# Side-chain swaps in a nanobody against a DUF7674 protein

The target is a DUF7674 domain-containing protein from Burkholderiales.

Target sequence: MDPVVALYQSVKEKFPALSVRADAFHKTRWEDMLDIGAEYAWFEALADALNDEMRRGIPYQTHKALFEYIAGAYTAGSTAVKQCIDVSFVENLFWQIPSERCAPYWKAVPSAIKELYLDFHHREP

Starting nanobody, numbered sequentially along the chain: QVQLVESGGALVQPGGSLRLSCAASGFTVSRSHSRWYRQAPGKEREWVAGMLPIGGFTSYEDSVKGRFTISRDDARNTVYLQMNSLKPEDTAVYYCNVFGQTEYWGQGTQVTVSS

Co-folded model of the target and the binder:
């Protein structure tokens, strides 16, 4: 099994409520344009869902386990998994979120996620 | 400033081939979704082909599968659409579209397939 598809399936199994929200963002982004690789693009929608949780004032503690799971998957993962987490998930995290809603998440996310974000954006959110 | 500039549109006979180019500046195509759309006279703009930034995945509208290939050259920051076995129904203005955190469109390039 493709390790990115395996990660996709495990996140949906472990975090079903957030994943349903991510599915809705995924459908809005892509309609029916993706035949293959949809699981790779889905991690952008996972970032969208978390961004929306931040906008709505949901505390980091609600999603702490997810962030730790993703960071662990990054550290242990294949090149494909690392690339997917970097480009699809972390690059899109914190997009257009007010500083007061970002700050609690930024302070608390695992260092692997912070490092990826800073490597691409060259600034804190 | 982000710019997308399409080129390569031409008049071509049925069965012919063309390669469209979309030169990008102000953002990196290799970390963005790349897409081609087309709009024929009197019709709505329709999706033709797409390419994910990662994984090497491409997708195509059914009527172009096997005839069209989307690709990119990361060194030139350019997206391509190779169009083979062209048919009169492929006549349209072709638009490059790039999507990352924000969506950008090119100006379009005219492809005409006629004997």
């Amino acid at each position: 099994m493709d390790p990115v598809v395996a990660l996709y399936q495990s996140v949906k199994e472990k975090f079903p409520a957030l994943s349903v929200r991510a599915d809705a963002f995924h459908k809005t982004r892509w309609e029916d344009m993706l035949d293959i690789g949809a699981e790779y693009a889905w991690f952008e929608a996972l970032a969208d869902a978390l961004n929306d949780e931040m906008r709505r004032g949901i505390p980091y503690q609600t999603h702490k386990a997810l962030f730790e799971y993703i960071a662990g998957a990054y550290t242990a993962g294949s090149t494909a998994v690392k690339q997917c987490i970097d480009v699809s998930f972390v690059e899109n995290l914190f997009w257009q979120i007010p500083s007061e809603r970002c700050a609690p998440y930024w302070k608390a996310v695992p260092s692997a996620i912070k490092e990826l974000y800073l490597d691409f954006h060259h600034r804190e959110p | 400033q982000v710019q997308l500039v399409e080129s390569g549109g031409a008049l071509v006979q049925p069965g012919g081939s063309l390669r469209l180019s979309c030169a990008a500046s102000g953002f990196t195509v290799s970390r963005s979704h790349s897409r081609w759309y087309r709009q024929a006279p009197g019709k709505e703009r329709e999706w033709v082909a797409g390419m994910l930034p990662i994984g090497g995945f491409t997708s195509y509208e059914d009527s172009v599968k096997g005839r069209f290939t989307i690709s990119r050259d990361d060194a030139r920051n350019t997206v391509y659409l190779q169009m083979n076995s062209l048919k009169p129904e492929d006549t349209a203005v072709y638009y490059c579209n790039v999507f990352g955190q924000t969506e950008y469109w090119g100006q379009g390039t005219q492809v005409t397939v006629s004997s």

All structures and outcomes here come from computation, and none has been measured in an experiment.

1. What does I54S do in the nanobody's CDR2, where Ile54 rests against the target's Tyr40, Gln83, Cys84 and Val87? The variant underperforms the starting design by a wide margin in silico and is dropped. It yields no reliable model of the complex, so its contacts are unknown. Serine is probably too small and polar for this largely hydrophobic patch on the target's helices.

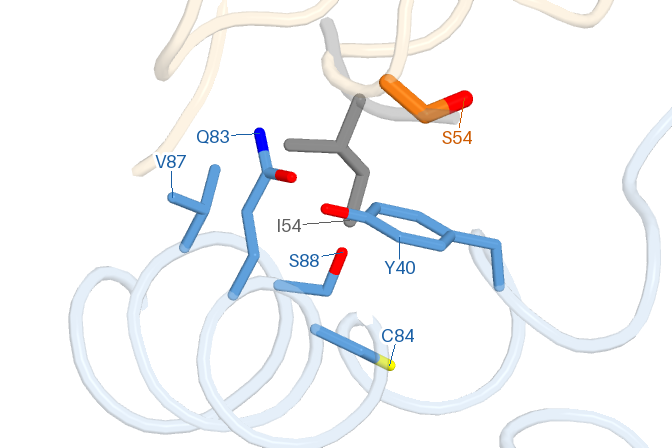
The I54S swap, with the old side chain in gray, the new one in orange, and target residues Tyr40, Gln83, Cys84, Val87 and Ser88 in blue. Only one of the repeated predictions is pictured each time, with dashes for its possible hydrogen bonds; a bond that most other predictions lack is treated as absent in the text.

2. Gly100 in CDR3 only grazes the target's Arg29, so how does G100K fare? It is predicted to boost binding and becomes the running best. Lys100 lies against the target's Glu91 and forms a salt bridge with it. It also hydrogen-bonds to the backbone of target Val87, while its own backbone bonds to Arg29. A long, flexible, positive side chain seems to put an almost idle position to use.

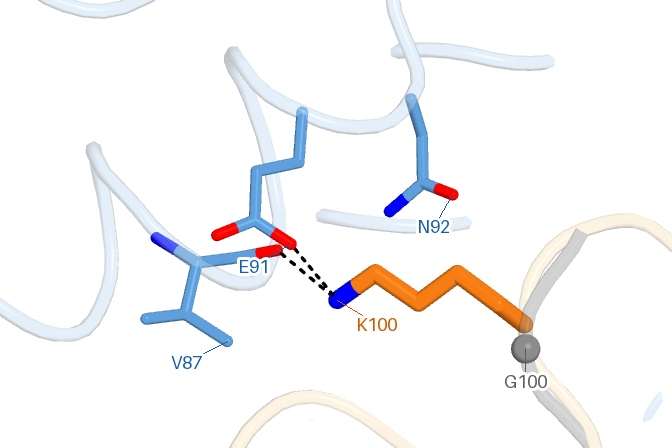
G100K beside the target's Val87, Glu91 and Asn92.

3. What if K100F puts an aromatic ring in place of that lysine, with its links to target Arg29, Val87 and Glu91? This variant underperforms the running best in silico, so Lys100 stays. Phe100 makes only marginal contact with Glu91, and the binder's Gln101 loses a hydrogen bond to target Asn92, although binder Arg35 gains contact with target Trp30. The ring apparently offers too little to replace the polar contacts in this setting.

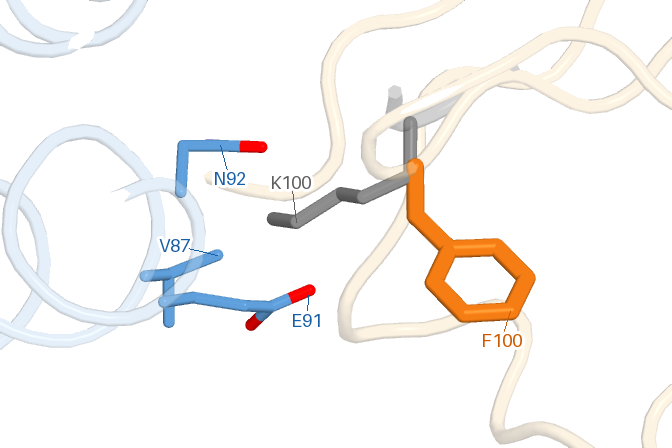
K100F with target residues Val87, Glu91 and Asn92.

4. In CDR1, His33 touches the target's Trp30 and Glu44 and hydrogen-bonds to the latter, so what comes of H33N? The swap outperforms the running best in silico and is carried forward with Lys100. Asn33 keeps both the Trp30 contact and the bond to Glu44. The binder's Arg35 and Leu52 now reach Trp30 too, and Arg35 bonds to the backbone of target Arg29. The smaller amide may do histidine's polar job while letting its neighbors settle closer.

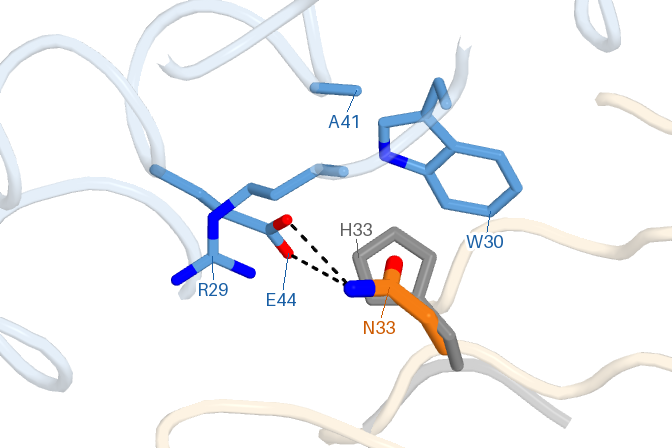
H33N among the target's Arg29, Trp30, Ala41 and Glu44.

5. How does N33L, which makes the side chain nonpolar at a similar size, suit the spot where Asn33 meets target Trp30 and Glu44? It is predicted to diminish binding sharply, and Asn33 is retained. Leu33 contacts the target's Trp30 and Met33 but cannot hydrogen-bond to Glu44. The binder's Arg35 leaves target Arg29 and Trp30 for Met33, and binder Ser59 loses its bond to the backbone of target Asp35. Depriving Glu44 of a polar partner is a likely cause.

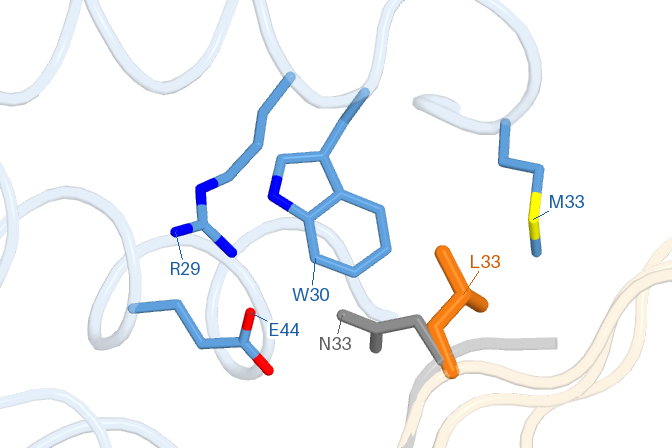
N33L near target residues Arg29, Trp30, Met33 and Glu44.

6. What happens when L52Y and P53W enlarge CDR2, where Leu52 touches target Trp30, Leu34, Gly37 and Ala41, and Pro53 touches target Val87? The pair heavily underperforms in silico and is discarded. Tyr52 loses Leu34, while Trp53 spreads over the target's Gln83, Cys84 and Val87 and hydrogen-bonds to Ser88. Meanwhile, the binder's Ile54 comes away from Cys84 and Val87. The rings may crowd out existing packing, though neither swap can be blamed alone.

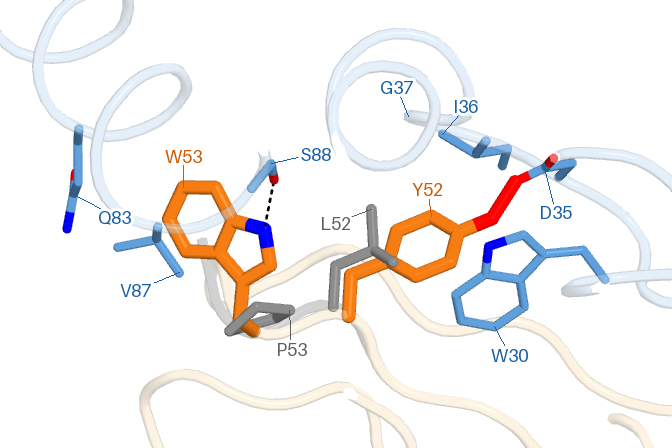
L52Y and P53W with target residues including Trp30, Gly37, Gln83, Val87 and Ser88.

7. Gln101 in CDR3 leans on the target's Asn92 and Trp95 and hydrogen-bonds to Asn92 and the Glu91 backbone, so what does Q101R change? Predicted binding is about the same, and Gln101 stays. Arg101 keeps the packing and the backbone bond, gains a salt bridge to Glu91 and gives up the bond to Asn92. The gain and the loss plausibly cancel.

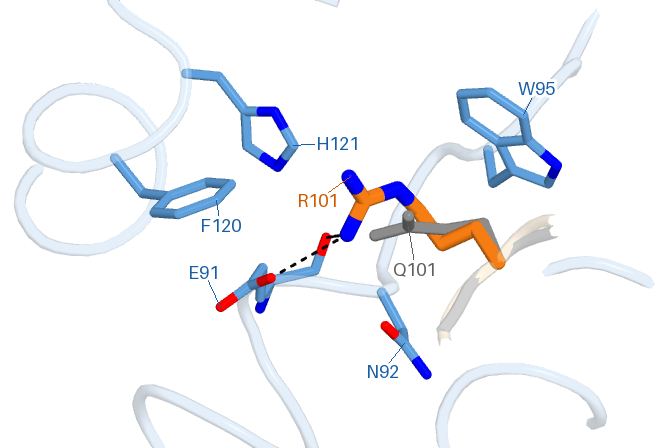
Q101R beside the target's Glu91, Asn92, Trp95, Phe120 and His121.

8. How do P53L and G55Y fare in CDR2, where Pro53 sits on target Val87 and Gly55 just brushes target Tyr40? The variant roughly matches the running best in silico and is not adopted. Leu53 contacts the target's Glu44, Val87 and Ser88, while Tyr55 covers its Tyr40, Gln83 and Cys84 and hydrogen-bonds to Ser88. However, the binder's Arg31, Leu52 and Ile54 lose touch with target Val87, Leu34 and Tyr40, respectively. The added bulk seems mainly to redistribute the packing.

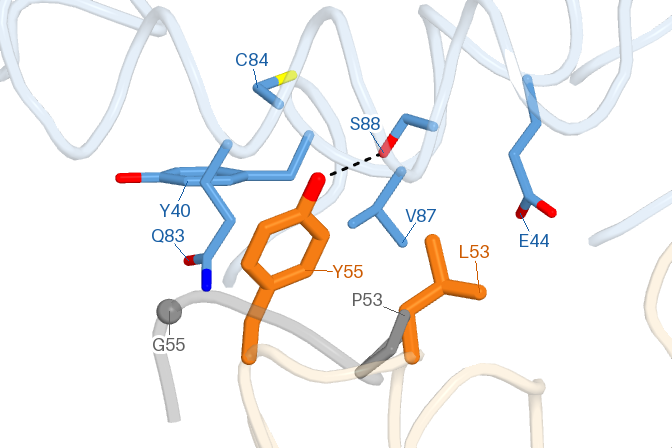
P53L and G55Y among the target's Tyr40, Glu44, Gln83, Cys84, Val87 and Ser88.

9. What follows from F57L and T102D, given that Phe57 in CDR2 covers target Ile36, Gly37 and Tyr40, while Thr102 in CDR3 scarcely reaches target Trp95? Together they are predicted to diminish binding, so neither is kept. Leu57 retains only Tyr40, Asp102 remains peripheral, and the binder's Gln101 stops packing against target Asn92. Reduced coverage of the target's loop could contribute, but so could the new charge in CDR3.

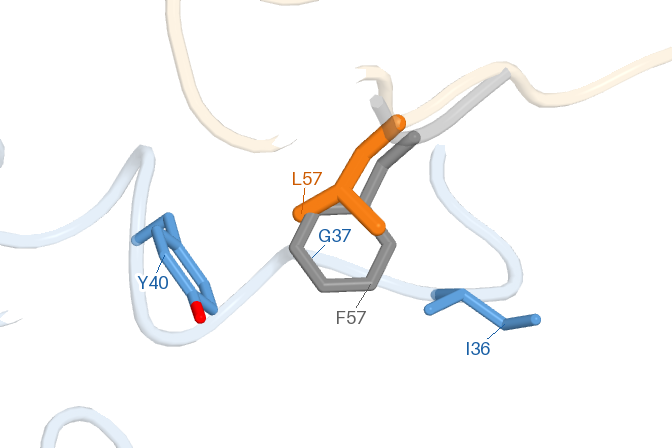
F57L next to target residues Ile36, Gly37 and Tyr40.

10. Ile54 occupies the target patch of Tyr40, Gln83, Cys84 and Val87, and Phe99 in CDR3 lies against target Arg29 and Trp30, so what do I54V and F99E do together? The variant outperforms the running best in silico and takes its place. Val54 covers the same patch, and Glu99 forms a salt bridge with Arg29, despite sitting near the target's like-charged Glu44.

The binder's Lys100 gains contact with target Phe120, and its Gln101 gains a hydrogen bond to target Asp48, while backbone-mediated bonds with Arg29 and Glu91 on the target are lost. The new charge pair is a plausible explanation, but the two swaps are not tested separately.

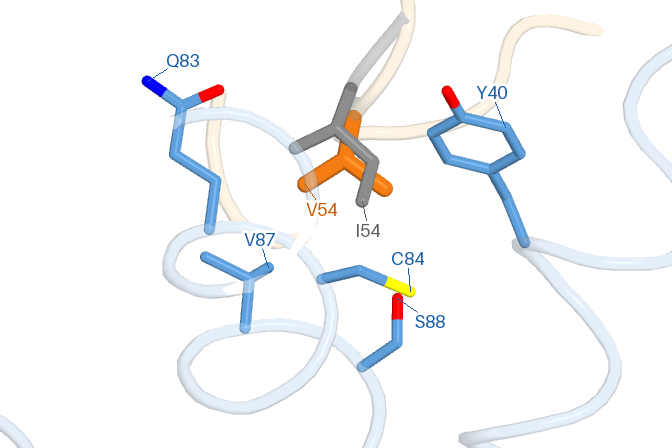
I54V with the target's Tyr40, Gln83, Cys84, Val87 and Ser88.

11. With those changes in place, what is the effect of N33H, a return to histidine where Asn33 touches target Trp30 and bonds to Glu44? The reversal underperforms in silico, leaving Asn33 in place. His33 keeps both interactions, and the binder's Glu99 no longer sits close to Glu44. Yet binder Arg35 loses Trp30, and binder Ser59 loses target Leu34. This again suggests that the smaller residue helps its neighbors pack.

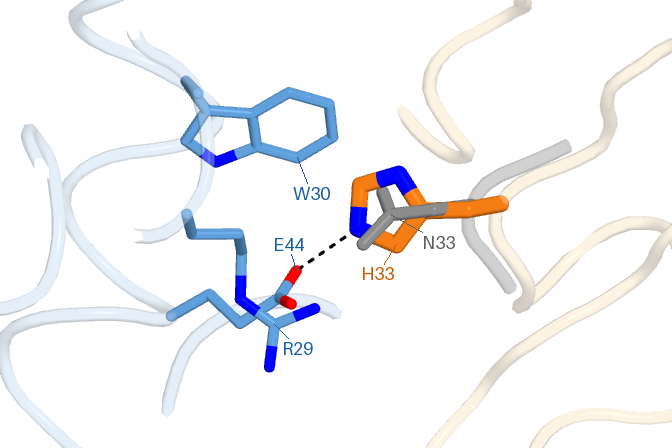
N33H beside target residues Arg29, Trp30 and Glu44.

12. How does the larger ring of F57W do where Phe57 meets the target's Ile36, Gly37 and Tyr40? It is predicted to diminish binding, and Phe57 remains. Trp57 touches the same residues, while the binder's Val54 loses target Cys84. The extra bulk may disturb the adjacent patch, though such similar contacts explain little.

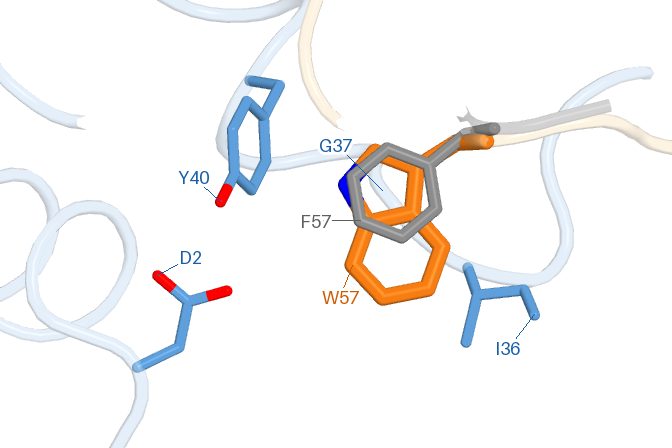
F57W with the target's Asp2, Ile36, Gly37 and Tyr40.

13. Lys100 now pairs with target Glu91, touches Phe120 and bonds to the Val87 backbone, so what does K100Y do? The variant comes out about level in silico, and the running best keeps its lysine. Tyr100 only skims Glu91, and binder Gln101 loses its hold on target Asp48 and Asn92, while binder Arg35 regains its bond to the backbone of target Arg29. These contacts do not explain the tie, which suggests that the lysine's salt bridge is dispensable here.

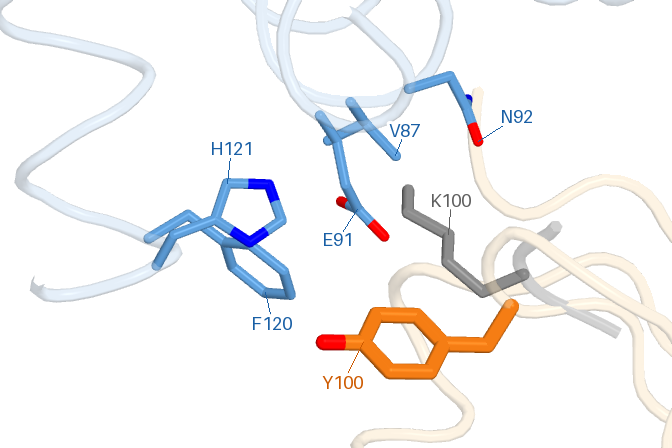
K100Y near target residues Val87, Glu91, Asn92, Phe120 and His121.

14. What about N33Y with V54S, replacing the asparagine at target Trp30 and Glu44 and the valine at target Tyr40, Gln83, Cys84 and Val87? This combination is predicted to diminish binding greatly and is set aside. The nanobody cannot be placed on the target with any certainty. That echoes the earlier serine at position 54, although a bulky tyrosine at 33 may also contribute.

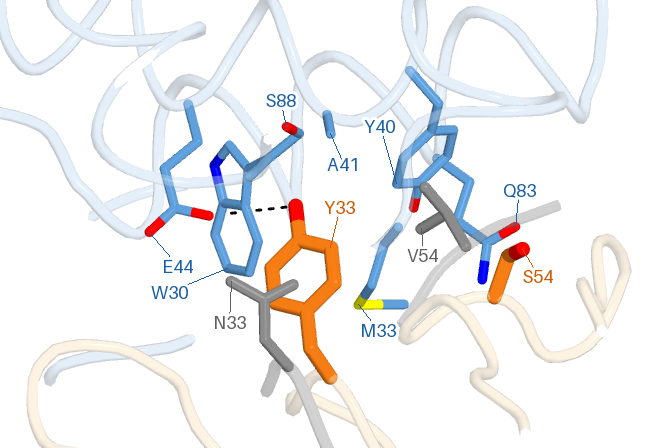
N33Y and V54S with target residues including Trp30, Tyr40, Glu44 and Gln83.

15. In CDR1, Arg31 forms salt bridges with target Asp86 and Glu91 and touches Val87 and Phe120, while the binder's Arg35 rests on target Trp30. How do R31K and R35Y fare? They underperform severely in silico, so both arginines stay. Lys31 keeps the Glu91 bridge and Phe120 but loses Asp86 and Val87, and Tyr35 contacts the target's Trp30 and Met33. Arginine's broad charged tip probably spans the acidic pair better than lysine can, but the tyrosine may share responsibility.

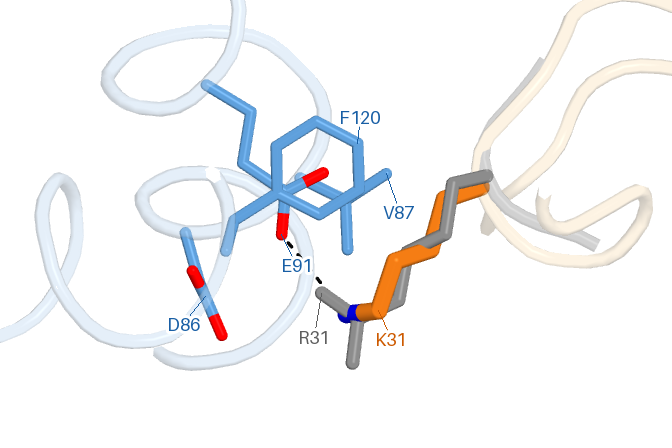
R31K beside the target's Asp86, Val87, Glu91 and Phe120.

16. What does S59R bring to CDR2, where Ser59 touches target Leu34 and hydrogen-bonds to the Asp35 backbone? The swap is predicted to diminish binding and is not kept. Arg59 lies along the target's Met33 and Leu34 and bonds to the Met33 backbone. The binder's framework Lys65 loses its salt bridge to Asp35, and its Val54 loses target Cys84. A long, positive side chain may upset the way this target loop meets the nanobody.

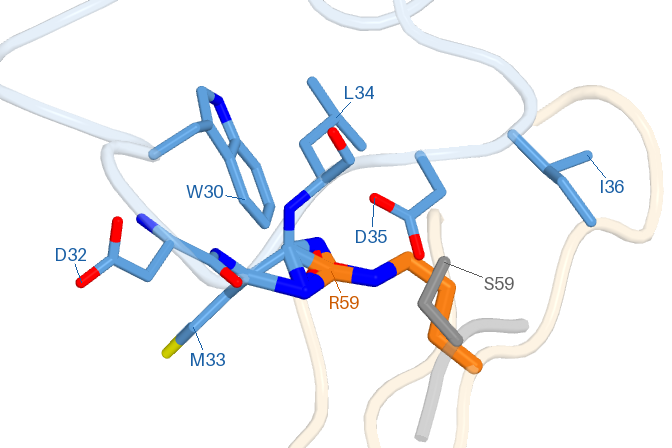
S59R with target residues Trp30, Asp32, Met33, Leu34, Asp35 and Ile36.

17. What results from V54I and F57V, with Val54 on target Tyr40, Gln83, Cys84 and Val87, and Phe57 on target Ile36, Gly37 and Tyr40? Predicted binding is essentially unchanged, so the running best stands. Ile54 covers the same patch, and Val57 keeps Gly37 and Tyr40. The binder's Leu52 shifts from target Leu34 and Gly37 to Tyr40, and its Ser59 gains a bond to the backbone of target Met33. These adjustments may compensate for the missing ring.

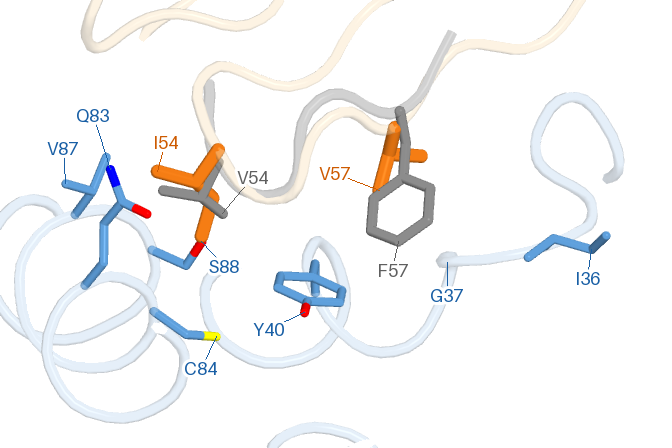
V54I and F57V among target residues including Ile36, Gly37, Tyr40, Cys84 and Val87.

The best design overall is variant 10, which carries H33N, I54V, F99E and G100K. It far outperforms the starting nanobody in silico, and its interface is modelled with confidence.

Final sequence: QVQLVESGGALVQPGGSLRLSCAASGFTVSRSNSRWYRQAPGKEREWVAGMLPVGGFTSYEDSVKGRFTISRDDARNTVYLQMNSLKPEDTAVYYCNVEKQTEYWGQGTQVTVSS

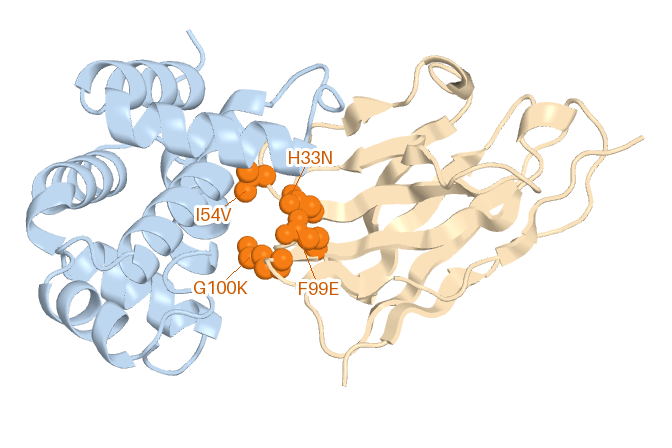
The final complex, with the target in pale blue, the binder in pale orange and the side chains that differ from the start as orange spheres.

So what does this target want from a binder? The predictions favor complementary charges: binder Arg31 across the target's Asp86 and Glu91, binder Lys100 beside that same Glu91, and binder Glu99 opposite target Arg29. Of these, only Lys100 is tested alone, and tyrosine matches it in the final background. At binder position 33, they favor a compact polar residue, asparagine, that bonds to target Glu44 and appears to leave room around Trp30.

In CDR2, the predictions favor valine or isoleucine at 54 for the target patch around Tyr40 and Val87, supported by the binder's Leu52 and Phe57, although valine serves at 57 when paired with Ile54. Serine suits position 59 beside the target's loop, and either glutamine or arginine suits 101 against target Asn92 and Trp95.

The predictions argue against serine at binder position 54, leucine or histidine at 33, tryptophan at 57, arginine at 59 and phenylalanine at 100, as well as the pairs L52Y with P53W and R31K with R35Y. On this surface, they tend to favor side chains that add a contact while leaving their neighbors room to pack.